Designing an antibody Fv against a cyclophilin-like domain-containing protein

The target is a cyclophilin-like domain-containing protein from Pseudomonadota: MKQKCTLPLLALIFISTFSLSEAKTVKIKITLESTTGQQSHTATLEDNPTAQALLAQLPLTLKAENYGGIEKIAYLPQKLPDSPSHNGNFAPKAGDVTYYAPWGNLALFHGSTKPANGLVYLGRFASEFRPSATANQIRIERIE

The starting Fv, with VH and VL each numbered sequentially: VH: QITLKESGPTLVKPTQTLTLTCTFSGFSIDEYRLRISWIRQPPGKALEWLASIFADDGKEYNPSLKSRLTVTKDTSKNQVVLTMTNMDPVDTATYYCARTIMNTLEYWGQGTLVTVSS VL: DIQMTQSPSSLSTSVGDRVTITCRASQDIGGQLAWYQQKPGKAPKLLIYDNSTLHSGVASRFSGSGSGTDFTFTISSLQPEDVATYFCQQSRTAPITFGQGTKLEIK

Backbone model:
């Protein structure tokens, strides 16, 4: 039997340490370069193995391209590991930051489509994402 | 079985607008990263990509021909339509549609020869 | 745009010979390259994608190798039915671009 009145004080200490684990939310800044200037957007990333591997490669400067009518993409220098709990189980929508595993590219959505196997959710932009059609380079850097 | 077939006029006069239809079966254009592409080949010459249309209705055009090209789709009919304006004798070619997946032209139609002459 | 340059433009060789065709990209495409065969009067047929992967139903005498900007297509032992024009294509980015082709004939 834990019979001591001091047990409530130790429980309060443990409660405050648990709140710190939620602060693993990582922010990145993505800056798009185009013929008309720069656009910068902050995204908050999930705590999954794919997002962590992306962070380990930062900072990056990559060629960016349009893919279809709803994606800005950029190929990574190294492929990322999978995150099965975040792969193919969501419908992409405008503002989603994702990774398409079969090609090894980031896919930054500015429209919606159906779920797809191999598409890994990484996080979201904090603000509306409307990339310039002429944006052909992205810089990605961690901001804590 | 996946099939694609091009249809439209085989003879067009200079300055006229060419309209070609690609009718396909055995798949849906709604698959992720799938698209239908149009490619042409002048007799004895290299392949030239013209345009692509995606499941999300995104469109890409060859920059050298962009002002003359329009591509549209009708998913319910399994059709894609290419329109090319102001045809010239140098545009004489066999025109193909192809299923493109992961940027590879996996399945091709048989092609249709379009001759542009007076 | 990524320019694709094939070499040679034509070649004539004997049944049973090894055939080698090269393709150079104007910038790094990783392994995102496809090879096509086109027989006279026919549509192109996909032989190889992702540099070295044979498409379904393609004979094992066909192969691809290379990386980055320099790629090689090989027929290990030329057969009579291999008379065709062969094209490379980069599959990395739009605009989709092709090599000029290599016309293969039998002596």
């Amino acid at each position: 039997m834990k019979q001591k009145c001091t047990l409530p004080l130790l429980a309060l200490i443990f409660i405050s340490t648990f709140s710190l684990s939620e602060a693993k939310t990582v922010k990145i800044k993505i800056t798009l370069e185009s013929t008309t200037g720069q656009q910068s957007h902050t995204a908050t990333l999930e705590d999954n193995p794919t997002a962590q591997a992306l962070l380990a490669q930062l900072p990056l400067t990559l060629k960016a391209e349009n893919y279809g009518g709803i994606e800005k993409i950029a190929y990574l220098p190294q492929k990322l590991p999978d995150s099965p709990s975040h792969n193919g189980n969501f419908a992409p929508k405008a503002g989603d930051v994702t990774y398409y595993a079969p090609w090894g590219n980031l896919a930054l959505f500015h429209g919606s489509t159906k779920p797809a196997n191999g598409l890994v959710y990484l996080g979201r932009f904090a603000s509306e994402f409307r990339p310039s059609a002429t944006a052909n380079q992205i810089r990605i850097e961690r901001i804590e | 079985q996946i099939t694609l077939k091009e249809s439209g006029p085989t003879l067009v006069k200079p300055t006229q607008t060419l309209t070609l239809t690609c009718t396909f079966s055995g798949f849906s254009i709604d698959e992720y990263r799938l698209r239908i592409s149009w490619i042409r080949q002048p007799p004895g010459k290299a392949l030239e990509w013209l345009a692509s249309i995606f499941a999300d209705d995104g469109k890409e055009y060859n920059p050298s021909l962009k002002s003359r090209l329009t591509v549209t789709k009708d998913t319910s009919k399994n059709q894609v339509v290419l329109t090319m304006t102001n045809m010239d004798p140098v545009d004489t070619a066999t025109y193909y549609c192809a299923r493109t997946i992961m940027n590879t032209l996996e399945y091709w139609g048989q092609g249709t020869l379009v001759t542009v002459s007076s | 745009d990524i320019q694709m340059t094939q070499s040679p433009s034509s070649l004539s060789t004997s049944v049973g010979d090894r055939v080698t065709i090269t393709c150079r990209a104007s910038q790094d495409i990783g392994g995102q390259l496809a090879w096509y065969q086109q027989k006279p009067g026919k549509a192109p047929k996909l032989l190889i994608y992702d540099n070295s992967t044979l498409h379904s139903g393609v004979a094992s005498r066909f192969s691809g190798s290379g990386s980055g900007t320099d790629f090689t297509f090989t027929i290990s032992s030329l057969q009579p039915e291999d008379v065709a024009t062969y094209f490379c294509q980069q599959s990395r980015t739009a605009p989709i671009t092709f090599g000029q082709g290599t016309k293969l004939e039998i002596k």

All structures and binding outcomes here are computed predictions, and none has been measured.

1. Q: Are G to S at VH position 58, G to R at VL position 30 and Q to M at VL position 32 likely to hurt the interaction? A: No, they are predicted to help, and this variant becomes the parent. VH S58 hydrogen-bonds to the backbone of target G69. VL R30 reaches target Y75 and the L76 backbone, where glycine makes no lasting contact. VL M32 lies against target Y75 and W103, whereas glutamine only grazes Y75. Nearby, VL R92 gains a salt bridge to target E65, though a few other contacts go. Better cover of the aromatic rings may explain the gain, but no single swap can take the credit.

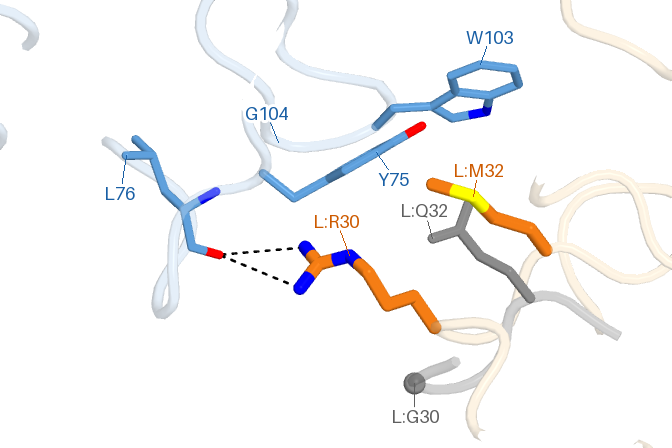
G to R at VL position 30 and Q to M at VL position 32, with old side chains gray, new ones orange, and target Y75, L76, W103 and G104 blue. Here and below, any dashes link polar atoms that lie close in one sampled model; some don't hold up in repeat predictions, and the text doesn't count them.

2. Q: Do Y to S at VH position 32 and F to Y at VH position 54 improve complementarity? A: No, predicted binding worsens sharply, and the parent stays. In the parent, VH Y32 hydrogen-bonds to target E71 and nestles among Y100, F109, T113, A116 and L119, while VH F54 rests on target Y67 and G68. The variant cannot be placed reliably. Serine is probably too small to fill the tyrosine's site, although the other swap may contribute.

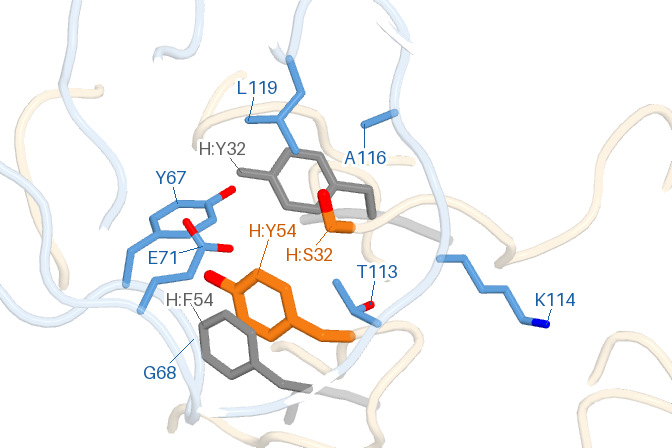
Y to S at VH position 32 and F to Y at VH position 54, with target Y67, G68, E71, T113, K114, A116 and L119.

3. Q: Should F to W at VH position 54 be considered a gain-of-binding swap? A: Yes, the predicted gain is large, and it is carried forward. Tryptophan touches the same target residues as phenylalanine, Y67 and G68. VH N103 gains packing and a hydrogen bond with target Y67, while VH R33, D56 and S58 lose hydrogen bonds. The broader ring may cover this surface better, but the contacts alone do not explain so large an effect.

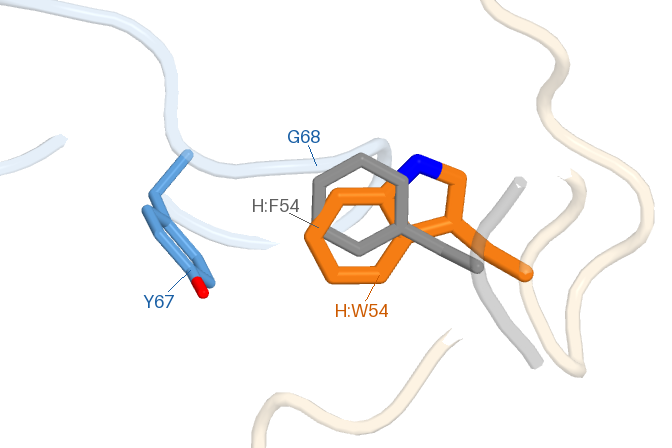
F to W at VH position 54, with target Y67 and G68.

4. Q: Is combining W to F at VH position 54, D to F at VH position 56 and M to T at VH position 102 favourable or unfavourable? A: Strongly unfavourable in the prediction, so the parent stays. There, VH W54 meets target Y67 and G68, VH D56 meets target I70, and VH M102 meets target Y100 and W103. The variant's binding geometry is uncertain. Undoing the previous round probably costs something, but the three effects cannot be separated.

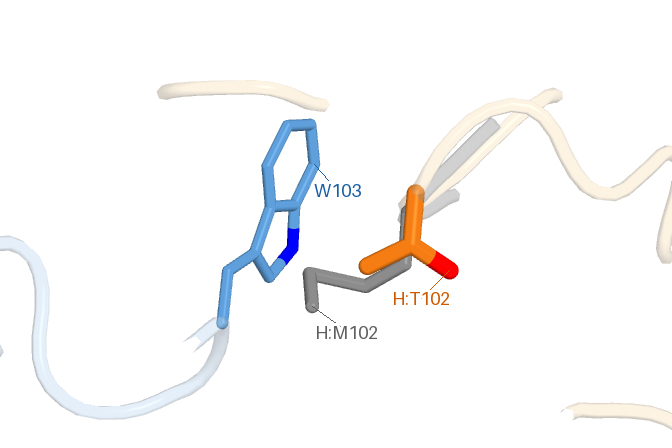
M to T at VH position 102, with target W103 and the parent overlaid on the variant's pose.

5. Q: True or false: a variant with M to G at VH position 102 binds about as well as the parent? A: False; it is predicted to bind far worse and is set aside. Methionine lies against target Y100 and W103, and with glycine no dependable arrangement emerges. Removing the side chain entirely may cost contact with target W103, or make the CDR-H3 loop too flexible.

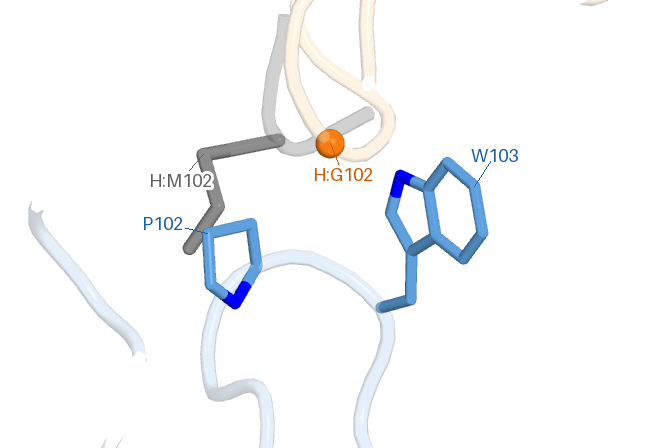
M to G at VH position 102, with target P102 and W103 and the parent overlaid on the variant's pose.

6. Q: What consequence do N to G at VH position 103 and G to F at VL position 31 have? A: Predicted binding becomes stronger, and both swaps join the parent. VH G103 gives up asparagine's packing against target Y67 but still hydrogen-bonds to it, now through the backbone. VL F31 puts a ring against target W103, where glycine has no stable contact, and VH D56 gains contact with target G69. The aromatic pairing is a plausible benefit, though neither swap is tested alone.

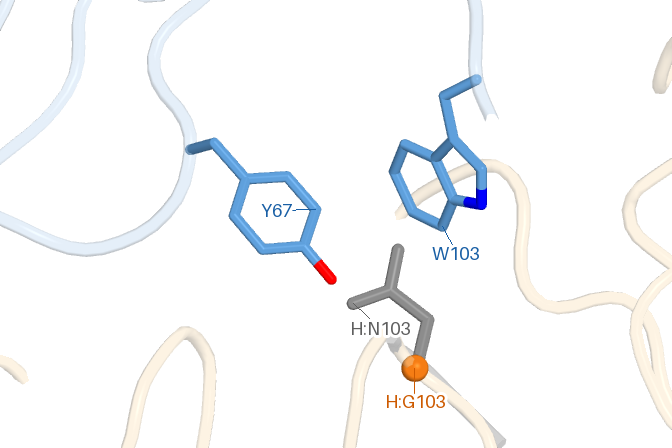
N to G at VH position 103, with target Y67 and W103.

7. Q: Could you tell me whether S to W at VH position 28, Y to Q at VH position 32 and R to I at VH position 33 are likely to hurt? A: Yes, they are predicted to hurt badly, and none is kept. VH S28 only brushes target K114, but VH Y32 fills a broad site, and VH R33 lies along target Y67 and W103 while forming a salt bridge to E71. The variant has no trustworthy placement. Replacing both partners of target E71 is a likely cause.

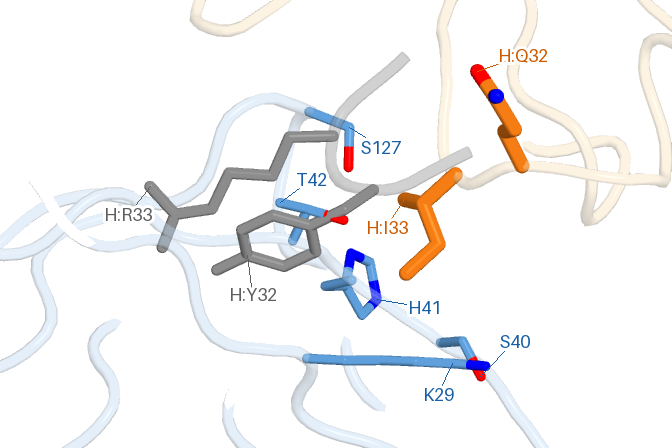
R to I at VH position 33 and Y to Q at VH position 32, with target K29, S40, H41, T42 and S127 and the parent overlaid on the variant's pose.

8. Q: Does M to S at VH position 102 improve the fit? A: No, modelled binding is about unchanged, and methionine stays. Serine still touches target W103 but not Y100. VH G103 loses its hydrogen bond to target Y67, while VL R92 gains contact with target Y75. Set beside round 5, this suggests that methionine's bulk is dispensable, and that glycine suffers from its flexibility or from having no side chain at all.

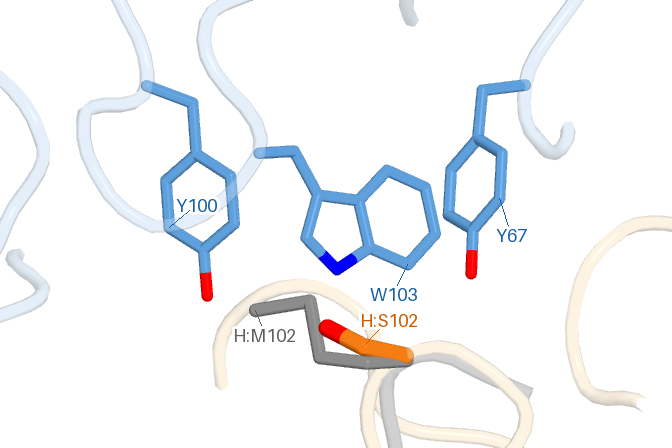
M to S at VH position 102, with target Y67, Y100 and W103.

9. Q: Do D to G at VH position 30, D to T at VL position 50 and R to Q at VL position 92 make a gain-of-binding variant? A: No, the computed loss is large, and the parent stays. VH D30 has a salt bridge to target K114 and a backbone hydrogen bond to T113. VL D50 hydrogen-bonds to target W103, and VL R92 pairs with target E65, despite sitting near the like-charged K63. The new contacts cannot be read with confidence, but removing two charge pairs plausibly contributes.

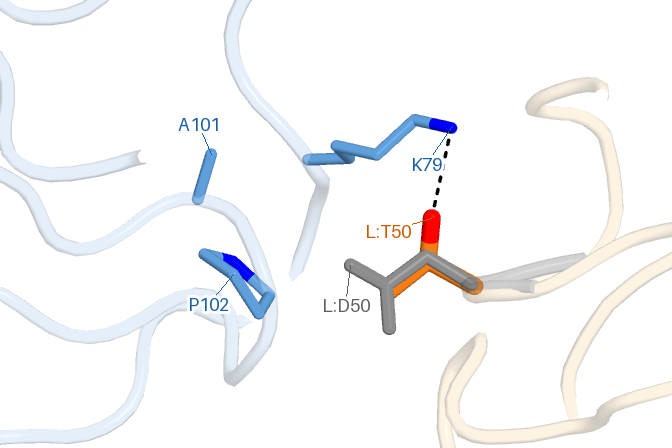
D to T at VL position 50, with target K79, A101 and P102 and the parent overlaid on the variant's pose.

10. Q: Are R to S at VH position 33 and F to R at VL position 31 favourable or unfavourable together? A: They are predicted to be very unfavourable, and both are dropped. No convincing complex emerges. Serine is probably too short to replace VH R33 against target Y67, E71 and W103, and it lacks the charge. Arginine may also be a poor substitute for the VL F31 ring beside target W103.

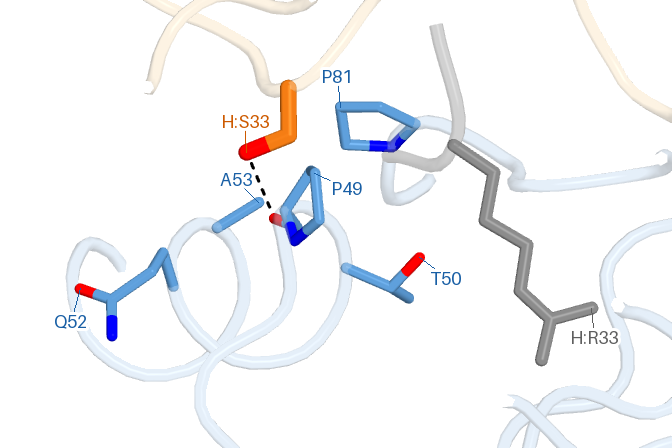
R to S at VH position 33, with target P49, T50, Q52, A53 and P81 and the parent overlaid on the variant's pose.

11. Q: True or false: R to F at VL position 30 leaves binding about equal to the parent's? A: True, as predicted, and arginine stays. Phenylalanine keeps the contact with target Y75 but lacks arginine's hydrogen bond, which in this parent goes to the target W103 backbone. VH R33 also loses contact with target W103. Covering target Y75 seems to matter more here than charge or hydrogen bonding.

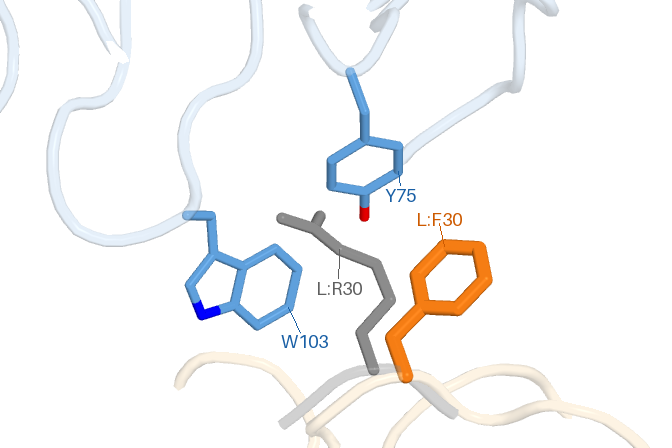
R to F at VL position 30, with target Y75 and W103.

12. Q: What does D to T at VH position 56 do to binding? A: It is expected to become weaker, so aspartate stays. Aspartate rests against target G69 and I70, while threonine keeps I70 and hydrogen-bonds to the G68 backbone. Elsewhere, the hydrogen bonds from VH G103 to target Y67 and from VL D50 to target W103 disappear. Those losses may outweigh the new local bond.

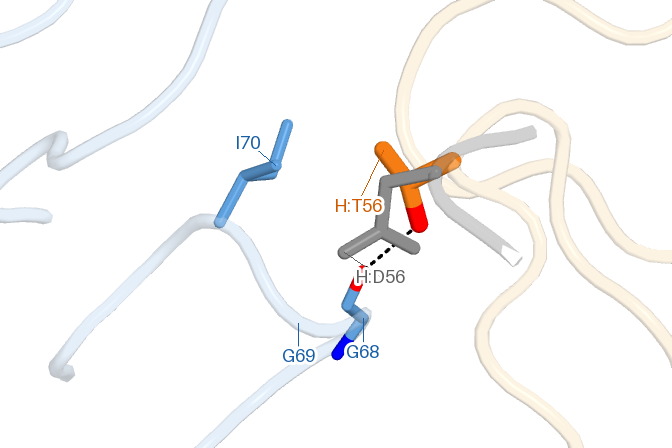
D to T at VH position 56, with target G68, G69 and I70.

13. Q: Would you expect D to S at VH position 30, R to L at VL position 30 and R to I at VL position 92 to hurt? A: Yes, predicted binding falls steeply, and the parent stays. The swaps remove the charges that pair with target K114 and E65, and replace the arginine lying on target Y75. Where the variant sits is unclear. The resemblance to round 9 points to the salt bridges, without isolating either.

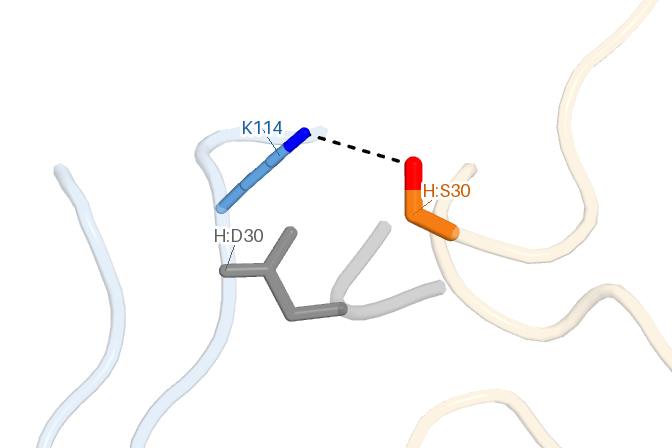
D to S at VH position 30, with target K114.

14. Q: Does R to G at VL position 30 improve complementarity? A: No, computed binding is far worse, and arginine stays. Glycine loses both the packing against target Y75 and the bond to the W103 backbone. The Fv shifts, and VL D50 loses its hydrogen bond to target W103. Since phenylalanine is tolerated, the missing bulk is the likelier cause.

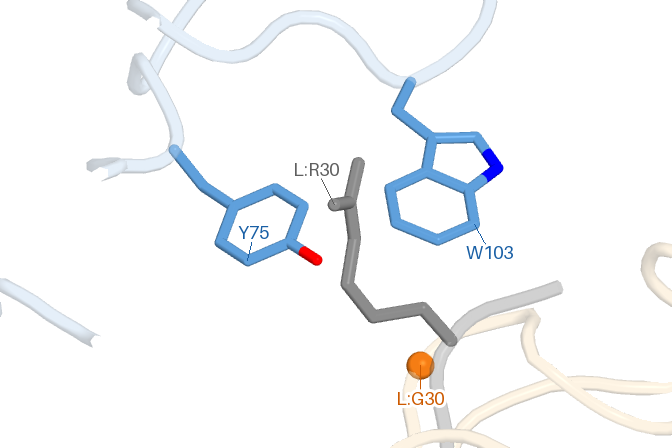
R to G at VL position 30, with target Y75 and W103.

The best design overall comes from round 6 and is predicted to bind far better than the start, with a confidently modelled interface. It carries VH W54, S58 and G103, and VL R30, F31 and M32.

Its sequence: VH: QITLKESGPTLVKPTQTLTLTCTFSGFSIDEYRLRISWIRQPPGKALEWLASIWADDSKEYNPSLKSRLTVTKDTSKNQVVLTMTNMDPVDTATYYCARTIMGTLEYWGQGTLVTVSS VL: DIQMTQSPSSLSTSVGDRVTITCRASQDIRFMLAWYQQKPGKAPKLLIYDNSTLHSGVASRFSGSGSGTDFTFTISSLQPEDVATYFCQQSRTAPITFGQGTKLEIK

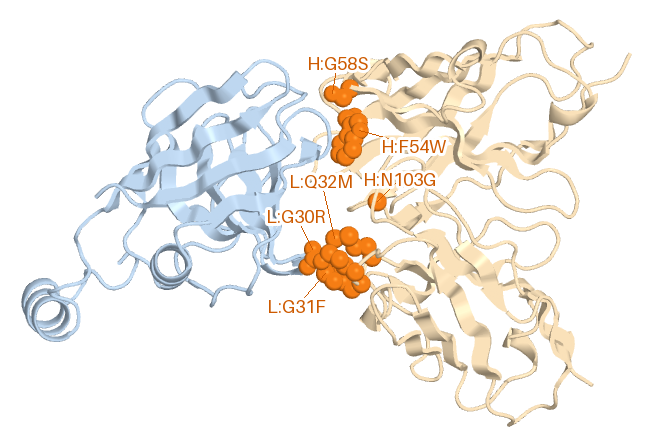
The whole final complex, with the target pale blue, the binder pale orange and side chains that differ from the start as orange spheres.

The predictions favour a binder that covers the target's aromatic residues. The clearest preferences are tryptophan over phenylalanine at VH 54, against target Y67 and G68, and a large side chain such as arginine or phenylalanine at VL 30, against target Y75. Aspartate is preferred to threonine at VH 56, and VH 102 accepts methionine or serine beside target W103.

On the less direct evidence of combined swaps, the predictions also favour tyrosine at VH 32 and arginine at VH 33 around target E71, hydrophobic VL F31 and M32 against target W103, and glycine at VH 103 beside target Y67. They support keeping an acid at VH 30 for target K114 and a base at VL 92 for target E65. They argue against glycine at VH 102 or VL 30, shrinking VH 32 or VH 33, and removing both of those outer salt bridges together.